# Side-chain requirements of a minibinder against UPF0122 protein DCY75_04175

The surface covered by the binder on DCY75_04175, a UPF0122 protein from Eubacteriales, was largely helical and mixed hydrophobic side chains with acidic and other polar groups. All structures and effects on binding described here came from computational prediction, not from experiment.

Target sequence: MVVCVKKKTLHLLGGAGMEKNIRLTLLYDQYSELLSEKKQRVFELYYHEDLSLAEISEPTKTTRQGVRDLLARTADELLRYEEALGLLEKSCIRQDSAAKIKEILQDNPSMLKKIEPLLNELI

Starting sequence of the 67-residue minibinder: SSSSRRRGGRLVSRFTVRNLLQYIDSFENEEIRRKLRELYEELKDENGGITAYEVLQIYDEANELQQ

Predicted starting complex, target first:
Amino acid sequence: MVVCVKKKTLHLLGGAGMEKNIRLTLLYDQYSELLSEKKQRVFELYYHEDLSLAEISEPTKTTRQGVRDLLARTADELLRYEEALGLLEKSCIRQDSAAKIKEILQDNPSMLKKIEPLLNELI
Amino acid sequence: SSSSRRRGGRLVSRFTVRNLLQYIDSFENEEIRRKLRELYEELKDENGGITAYEVLQIYDEANELQQ
């Protein structure tokens, strides 16, 4: 089945109001290596391990306000990386295009078999 | 026949999958939960992995079902 991603959903990656945890963890999956180790640890403790600001403060030797500031800066950095690089959006566009190509070829299985490995390399 | 089906594209982390499933499970409407869970089962690979594109497809479907 081929399903197109709506343009308004792609805009939600850069906007407010969508499920924040989904948006931020998608960006983190893409860009975590660009973040400092401390920002990675604080992000993971908060978003992956569901710790409170107080619970993060002790192991990171940071105040609750310091944790809140690091989380805010980390979220801002992730958004800025996607604004500048667009890697998540481009990956989604490539997959959407590949899905449409497969749909066009669905009635030509010999061609689809030849094309599919190439599409998997591109996406 | 597709025990080793290959899939292109970078998979999201297991934490992103968990967050998506929690999002689906948060819907009060049982029919919406069922339809979104079925879509996840159609899209996932044998290890439960999905791509960011597939996360967004589920999000789009959720938005449409709420209209």

The starting binder met the target through its first and third helices and several loop residues. Each mutant was made from, and compared with, the parent sequence, meaning the best design at that point.

## 1. R10W

Arg10, in a binder loop, formed a hydrogen bond to the backbone of target Asp29. With R10W in place, the binder was predicted to bind worse, and the parent sequence was kept. Trp10 gave up that bond and rested against target Ile123. A bulky aromatic ring may have been a poor fit for this polar loop.

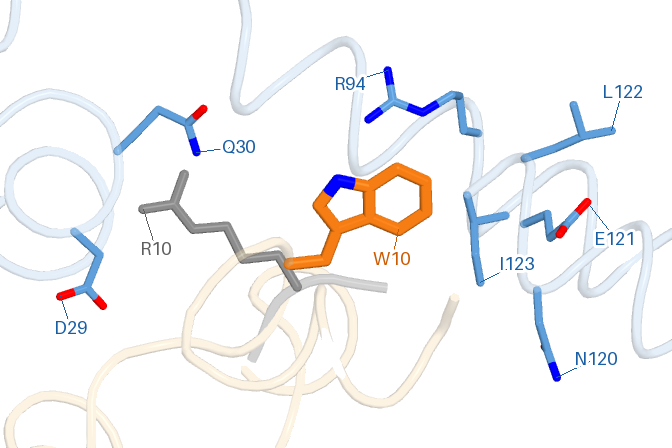
R10W beside target Asp29, Gln30 and Ile123, with the old side chain in gray, the new one in orange and target residues in blue. Each close-up shows one of several predicted models, with close polar atoms joined by dashes; the description keeps to bonds found in a majority of the models.

## 2. R7K

Arg7, in the same binder loop, had no persistent contact with the target. On this prediction, R7K made binding stronger, and the mutant became the parent sequence. Lys7 only grazed target Asn120, while binder Thr16 gained a hydrogen bond to the backbone of target Thr25. Because the charge was conserved, the benefit may have been indirect, arising from how the neighboring helix settled.

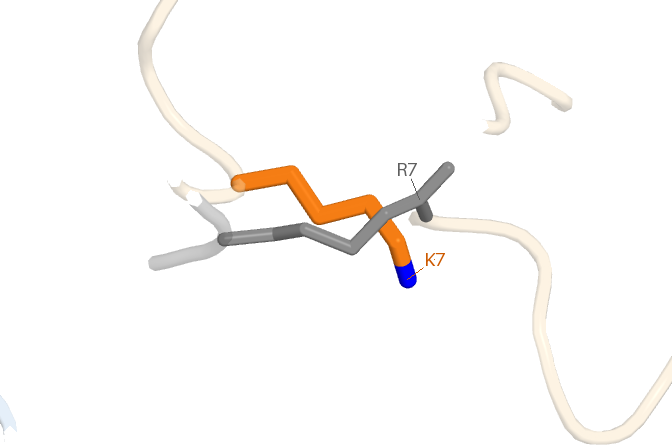
R7K, with no target residue near enough to be drawn.

## 3. L20M

Leu20, in the binder's first helix, lightly touched target Ile22. L20M left predicted binding essentially unchanged and was not retained. Met20 made no lasting contact with the target, which suggested that the marginal leucine contact contributed little in this background.

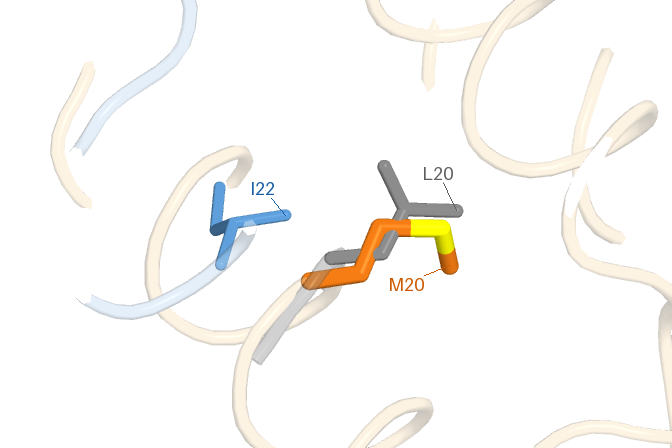
L20M beside target Ile22.

## 4. A52F/Y53N

This mutant altered adjacent residues in the binder's third helix. Ala52 skimmed target Leu26, Leu88 and Cys92, while Tyr53 lay against target Cys92, Gln95 and Asp96 and hydrogen-bonded to Asp96. The computed outcome of A52F/Y53N was a steep decline in binding, and the pair was discarded.

Phe52 packed against target Leu26 and Leu88, and Asn53 bonded to target Ser91 while still touching Gln95. However, the bond to Asp96 disappeared, as did the contacts of binder Thr51 with Gln95 and the bond from binder Thr16 to the target Thr25 backbone. Either removal of the tyrosine ring or added bulk at position 52 could have displaced the helix.

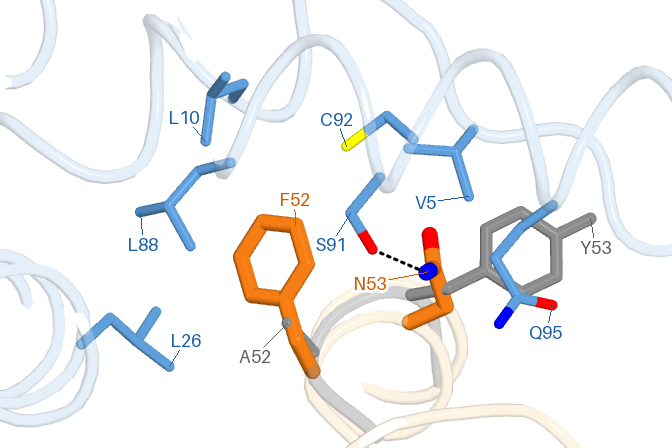
A52F/Y53N among target Leu26, Leu88, Ser91, Cys92 and Gln95.

## 5. V12E/Y23R

Binder loop residue Val12 contacted target Leu26, and Tyr23 in the first helix lay against target Met18 and Ile22. The model estimated that V12E/Y23R greatly diminished binding, so the parent sequence stood. The mutant could not be placed reliably on the target, leaving its contacts unknown. Both substitutions put a charge where hydrophobic packing had been, a likely penalty, although their effects could not be separated.

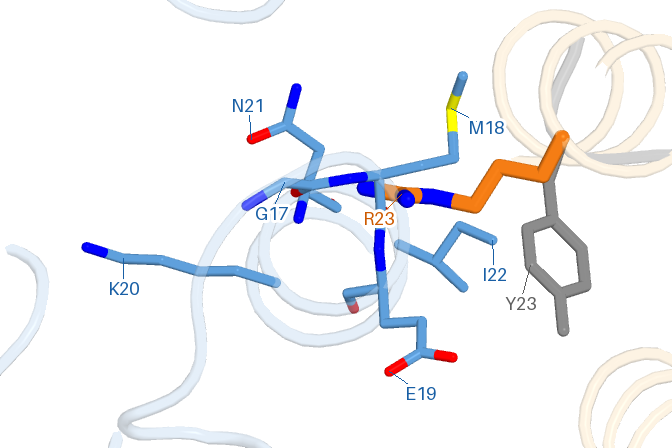
Y23R, laid onto the parent's pose, near target Met18, Glu19 and Ile22.

## 6. F15Y

Phe15, in the binder's first helix, rested on target His48. With F15Y in place, the binder was expected to bind about as well as before, and phenylalanine was kept. Tyr15 preserved the His48 contact, so the shared ring appeared to supply the packing, with little added by the hydroxyl.

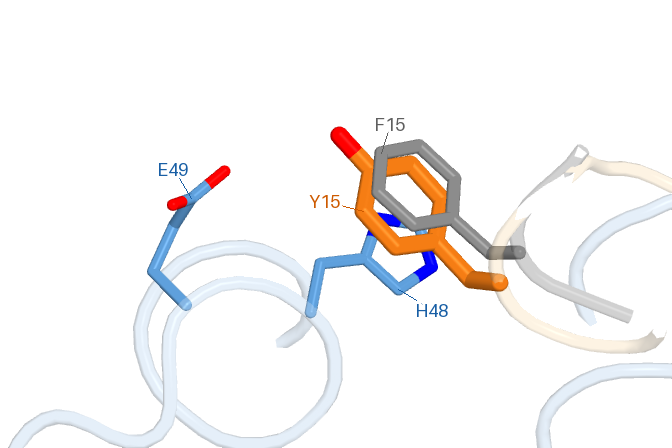
F15Y beside target His48 and Glu49.

## 7. S13K

Binder loop residue Ser13 hydrogen-bonded to target Asp29 through both its backbone and its side chain. On this prediction, S13K made binding far weaker, and it was rejected. No dependable bound arrangement emerged. Although lysine could in principle pair with aspartate, its long side chain probably could not reproduce the close bonding geometry of serine.

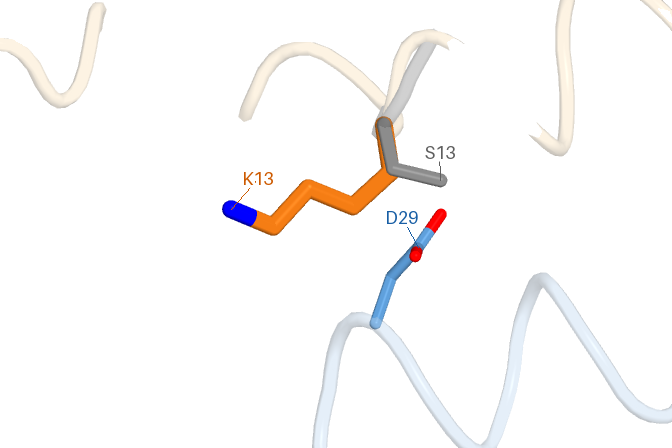
S13K, laid onto the parent's pose, beside target Asp29.

## 8. R10N/R18F

Both binder arginines bonded to the target backbone, Arg10 in the loop at Asp29 and Arg18 in the first helix at His48. R10N/R18F weakened modelled binding and was not carried forward. Neither new residue held a contact with the target. Binder Thr16 also lost its bond to the target Thr25 backbone, although binder Tyr23 gained packing against target Glu19. The lost hydrogen bonds offered a plausible explanation, but neither substitution was examined alone.

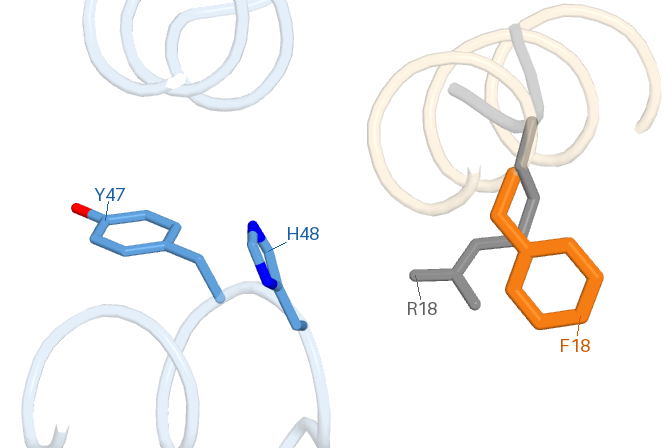
R18F beside target Tyr47 and His48.

## 9. L56Y

Leu56, in the binder's third helix, contacted target Val5 and Thr9. The substitution L56Y was made, and the predicted outcome was no appreciable change, so leucine stayed. Tyr56 reached a broader patch comprising target Val5, Leu10, Leu13, Met18, Leu26 and Cys92. The wider contact brought no evident benefit, perhaps because binding depended little on side-chain size here.

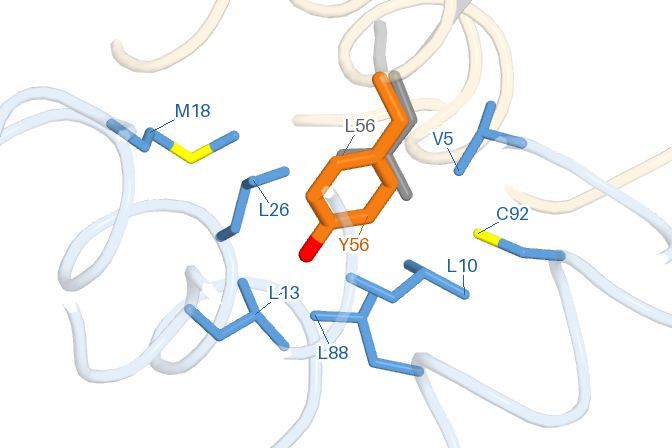
L56Y among target Val5, Leu10, Leu13, Met18, Leu26 and Cys92.

## 10. N63F

Asn63, late in the binder's third helix, did not consistently touch the target. The model estimated that N63F diminished binding, and the substitution was dropped. Phe63 likewise found no partner, and binder Asp60 lost its packing against target Lys6. An aromatic ring with nothing to cover may have been a liability, but the contacts explained the decline only in part.

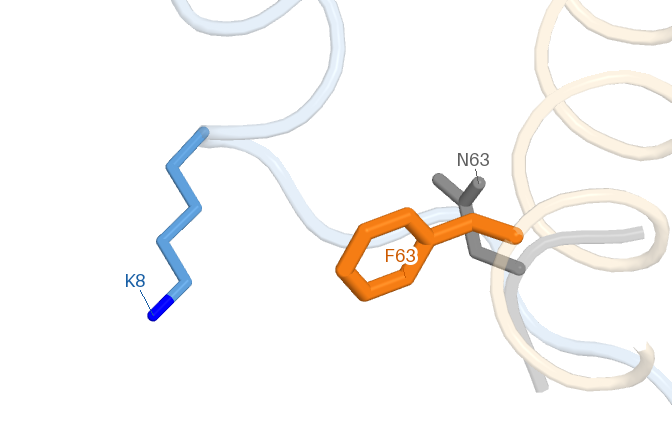
N63F near target Lys8.

## 11. Y53L/V55I

In the binder's third helix, Tyr53 engaged target Cys92, Gln95 and Asp96, while Val55 sat against target Leu26. With Y53L/V55I in place, the binder was predicted to bind far worse, and neither substitution was kept.

Leu53 touched target Val5 and Gln95 but could not bond to Asp96. Ile55 merely brushed target Ile22 and Leu26, and binder Asp60 lost contact with target Lys6. Together with A52F/Y53N, this suggested a need for the tyrosine ring and hydroxyl, although each mutant carried a second change.

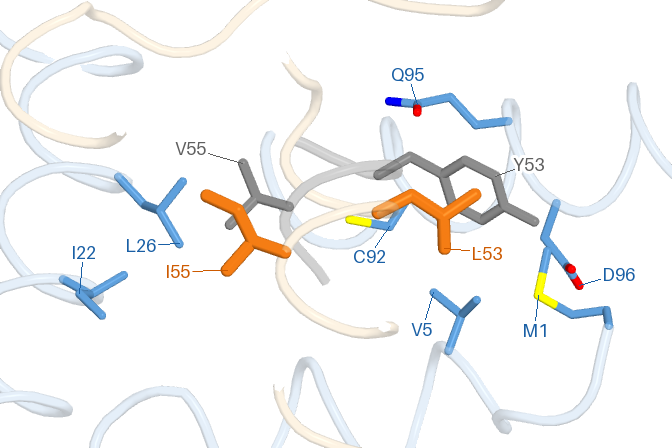
Y53L/V55I among target Val5, Ile22, Leu26, Cys92, Gln95 and Asp96.

## 12. L56F/Y59M

Further along that binder helix, Leu56 contacted target Val5 and Thr9, and Tyr59 lay against target Glu19. On this prediction, L56F/Y59M made binding stronger, and the mutant, which also carried R7K, became the parent sequence.

Phe56 packed against target Thr9, Leu10, Leu26, Leu88 and Cys92, and Met59 extended across target Glu19, Ile22 and Arg23. In the binder's first helix, Tyr23 gained packing and a hydrogen bond with target Glu19, and Ser26 reached target Met18. These gains apparently outweighed the loss of contacts from binder Thr16 to the target Thr25 backbone and from binder Asp60 to target Lys6. Flexible methionine may have let the helices settle more closely, but the benefit could be assigned only to the pair.

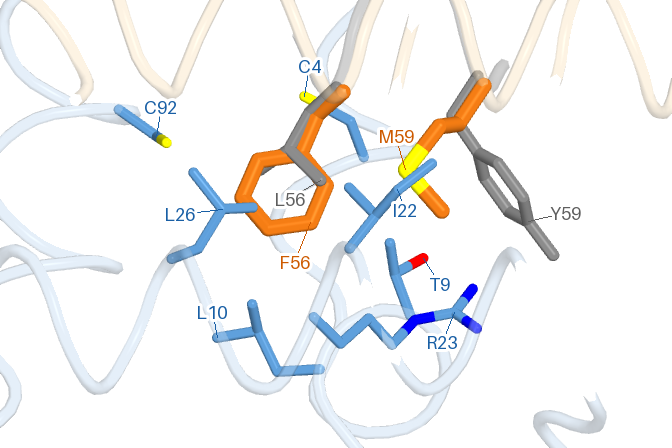
L56F/Y59M among target Thr9, Leu10, Ile22, Arg23, Leu26 and Cys92.

## 13. S13N

In the new parent sequence, binder Ser13 still held target Asp29 through backbone and side-chain hydrogen bonds. S13N weakened predicted binding and was set aside. Asn13 only skimmed target Asp29 and His48, and binder Thr16 lost its own bond to Asp29. A new salt bridge from binder Arg10 to Asp29 seemingly did not compensate, implying that even a modestly larger polar residue disturbed the network.

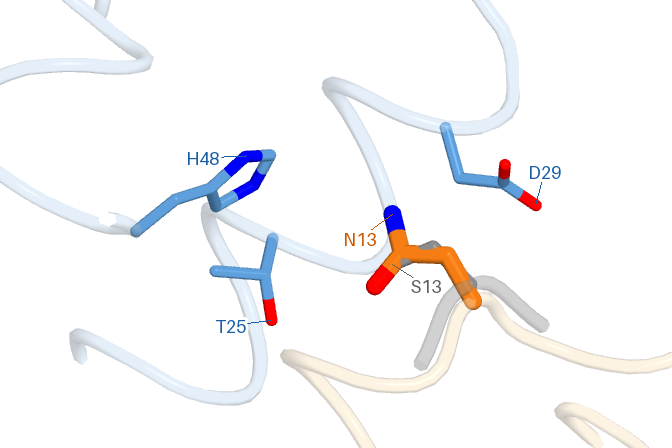
S13N beside target Thr25, Asp29 and His48.

## 14. F56I

Binder Phe56 occupied the patch formed by target Thr9, Leu10, Leu26, Leu88 and Cys92. The computed outcome of F56I was little or no change in binding, and phenylalanine was retained. Ile56 made only glancing contacts with target Val3, Thr9, Leu10, Leu26 and Cys92. As with L56Y, the position appeared tolerant, which hinted that Met59 mattered more in the earlier double substitution.

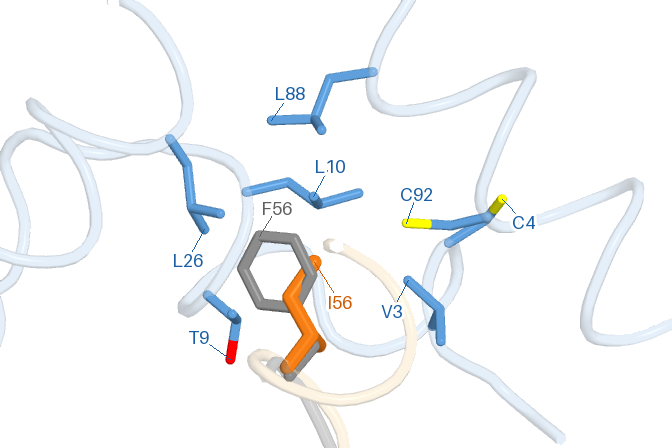
F56I among target Val3, Thr9, Leu10, Leu26, Leu88 and Cys92.

## 15. R6A/R10P

In the binder's N-terminal loop, Arg6 had no stable target partner, whereas Arg10 bonded to the backbone of target Asp29. The model estimated that R6A/R10P did not materially change binding, and the parent sequence was kept. Ala6 and Pro10 lightly touched target Asn120 and Ile123, respectively, and binder Met59 lost contact with target Arg23. The Arg10 bond thus seemed dispensable here, so the decline with R10W may have reflected the tryptophan itself.

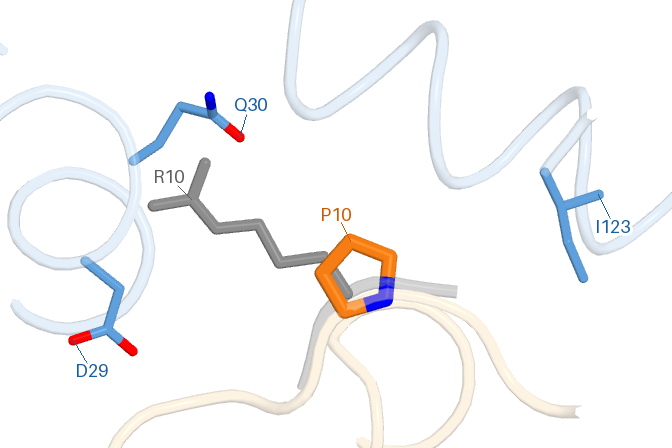
R10P near target Asp29, Gln30 and Ile123.

## 16. L20Y

Leu20, in the binder's first helix, by now packed against target Ile22. With L20Y in place, the binder was predicted to bind much worse, and leucine remained. Tyr20 still contacted Ile22, but binder Met59 no longer did. Since methionine had been tolerated at position 20 in an earlier parent, the larger, rigid ring may have crowded this part of the interface.

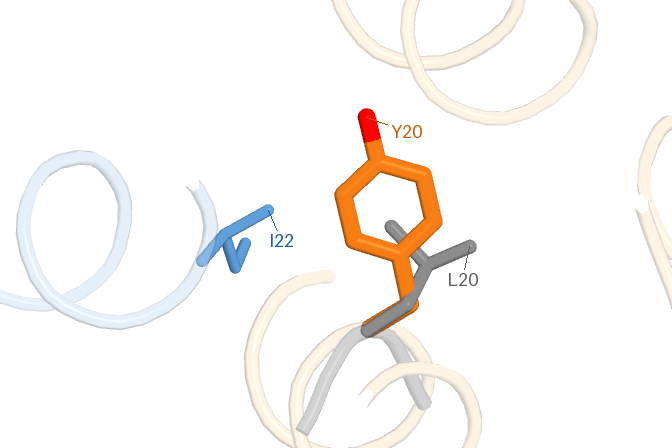
L20Y beside target Ile22.

## 17. R5N/S13H

Binder loop residue Arg5 grazed target Asn120, while binder Ser13 made its hydrogen bonds to target Asp29. On this prediction, R5N/S13H made binding weaker, and it was not adopted. Asn5 had no regular target contact, and His13 kept only the backbone bond. Binder Asp60 and Glu64 gained packing and a salt bridge, respectively, with target Lys6. Loss of the serine hydroxyl was the likelier cause, given the other position 13 mutants, although R5N could have contributed.

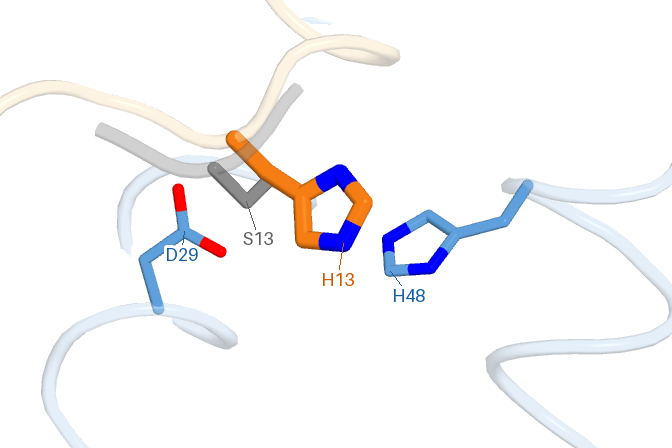
S13H beside target Asp29 and His48.

## The resulting design and the target's preferences

The best design overall was R7K/L56F/Y59M, reached with mutant 12. It was predicted to bind far better than the starting design, and its interface was modelled with confidence.

Final sequence: SSSSRRKGGRLVSRFTVRNLLQYIDSFENEEIRRKLRELYEELKDENGGITAYEVFQIMDEANELQQ

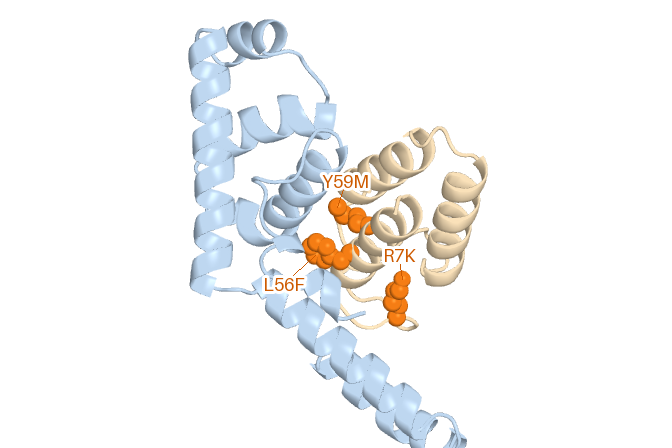
The final complex, with the target in pale blue, the binder in pale orange and the side chains changed by R7K/L56F/Y59M as orange spheres.

The predictions favored a compact polar network around target Asp29, supplied by binder Ser13 and Thr16, and every mutant with a larger residue at position 13 fared worse. Nearby, either phenylalanine or tyrosine at binder position 15 suited target His48, while binder Arg18 bonded to the backbone of target Tyr47 and His48. Another likely anchor was binder Tyr53 against target Cys92, Gln95 and Asp96, supported by binder Thr51, although that evidence came only from double mutants.

Around target Met18, Ile22 and Leu26, the predictions favored uncharged packing from binder Val12, Tyr23 and Val55, a nonaromatic hydrophobic residue at position 20, and Met59 alongside a hydrophobic residue at position 56, whose exact size mattered little. In the binder's loop, lysine was preferred to arginine at position 7. The changes they disfavored were enlarging Ser13, charging positions 12 and 23 together, placing a bulky aromatic residue at position 10, 20 or 63, and the paired substitutions that removed Arg18 or Tyr53.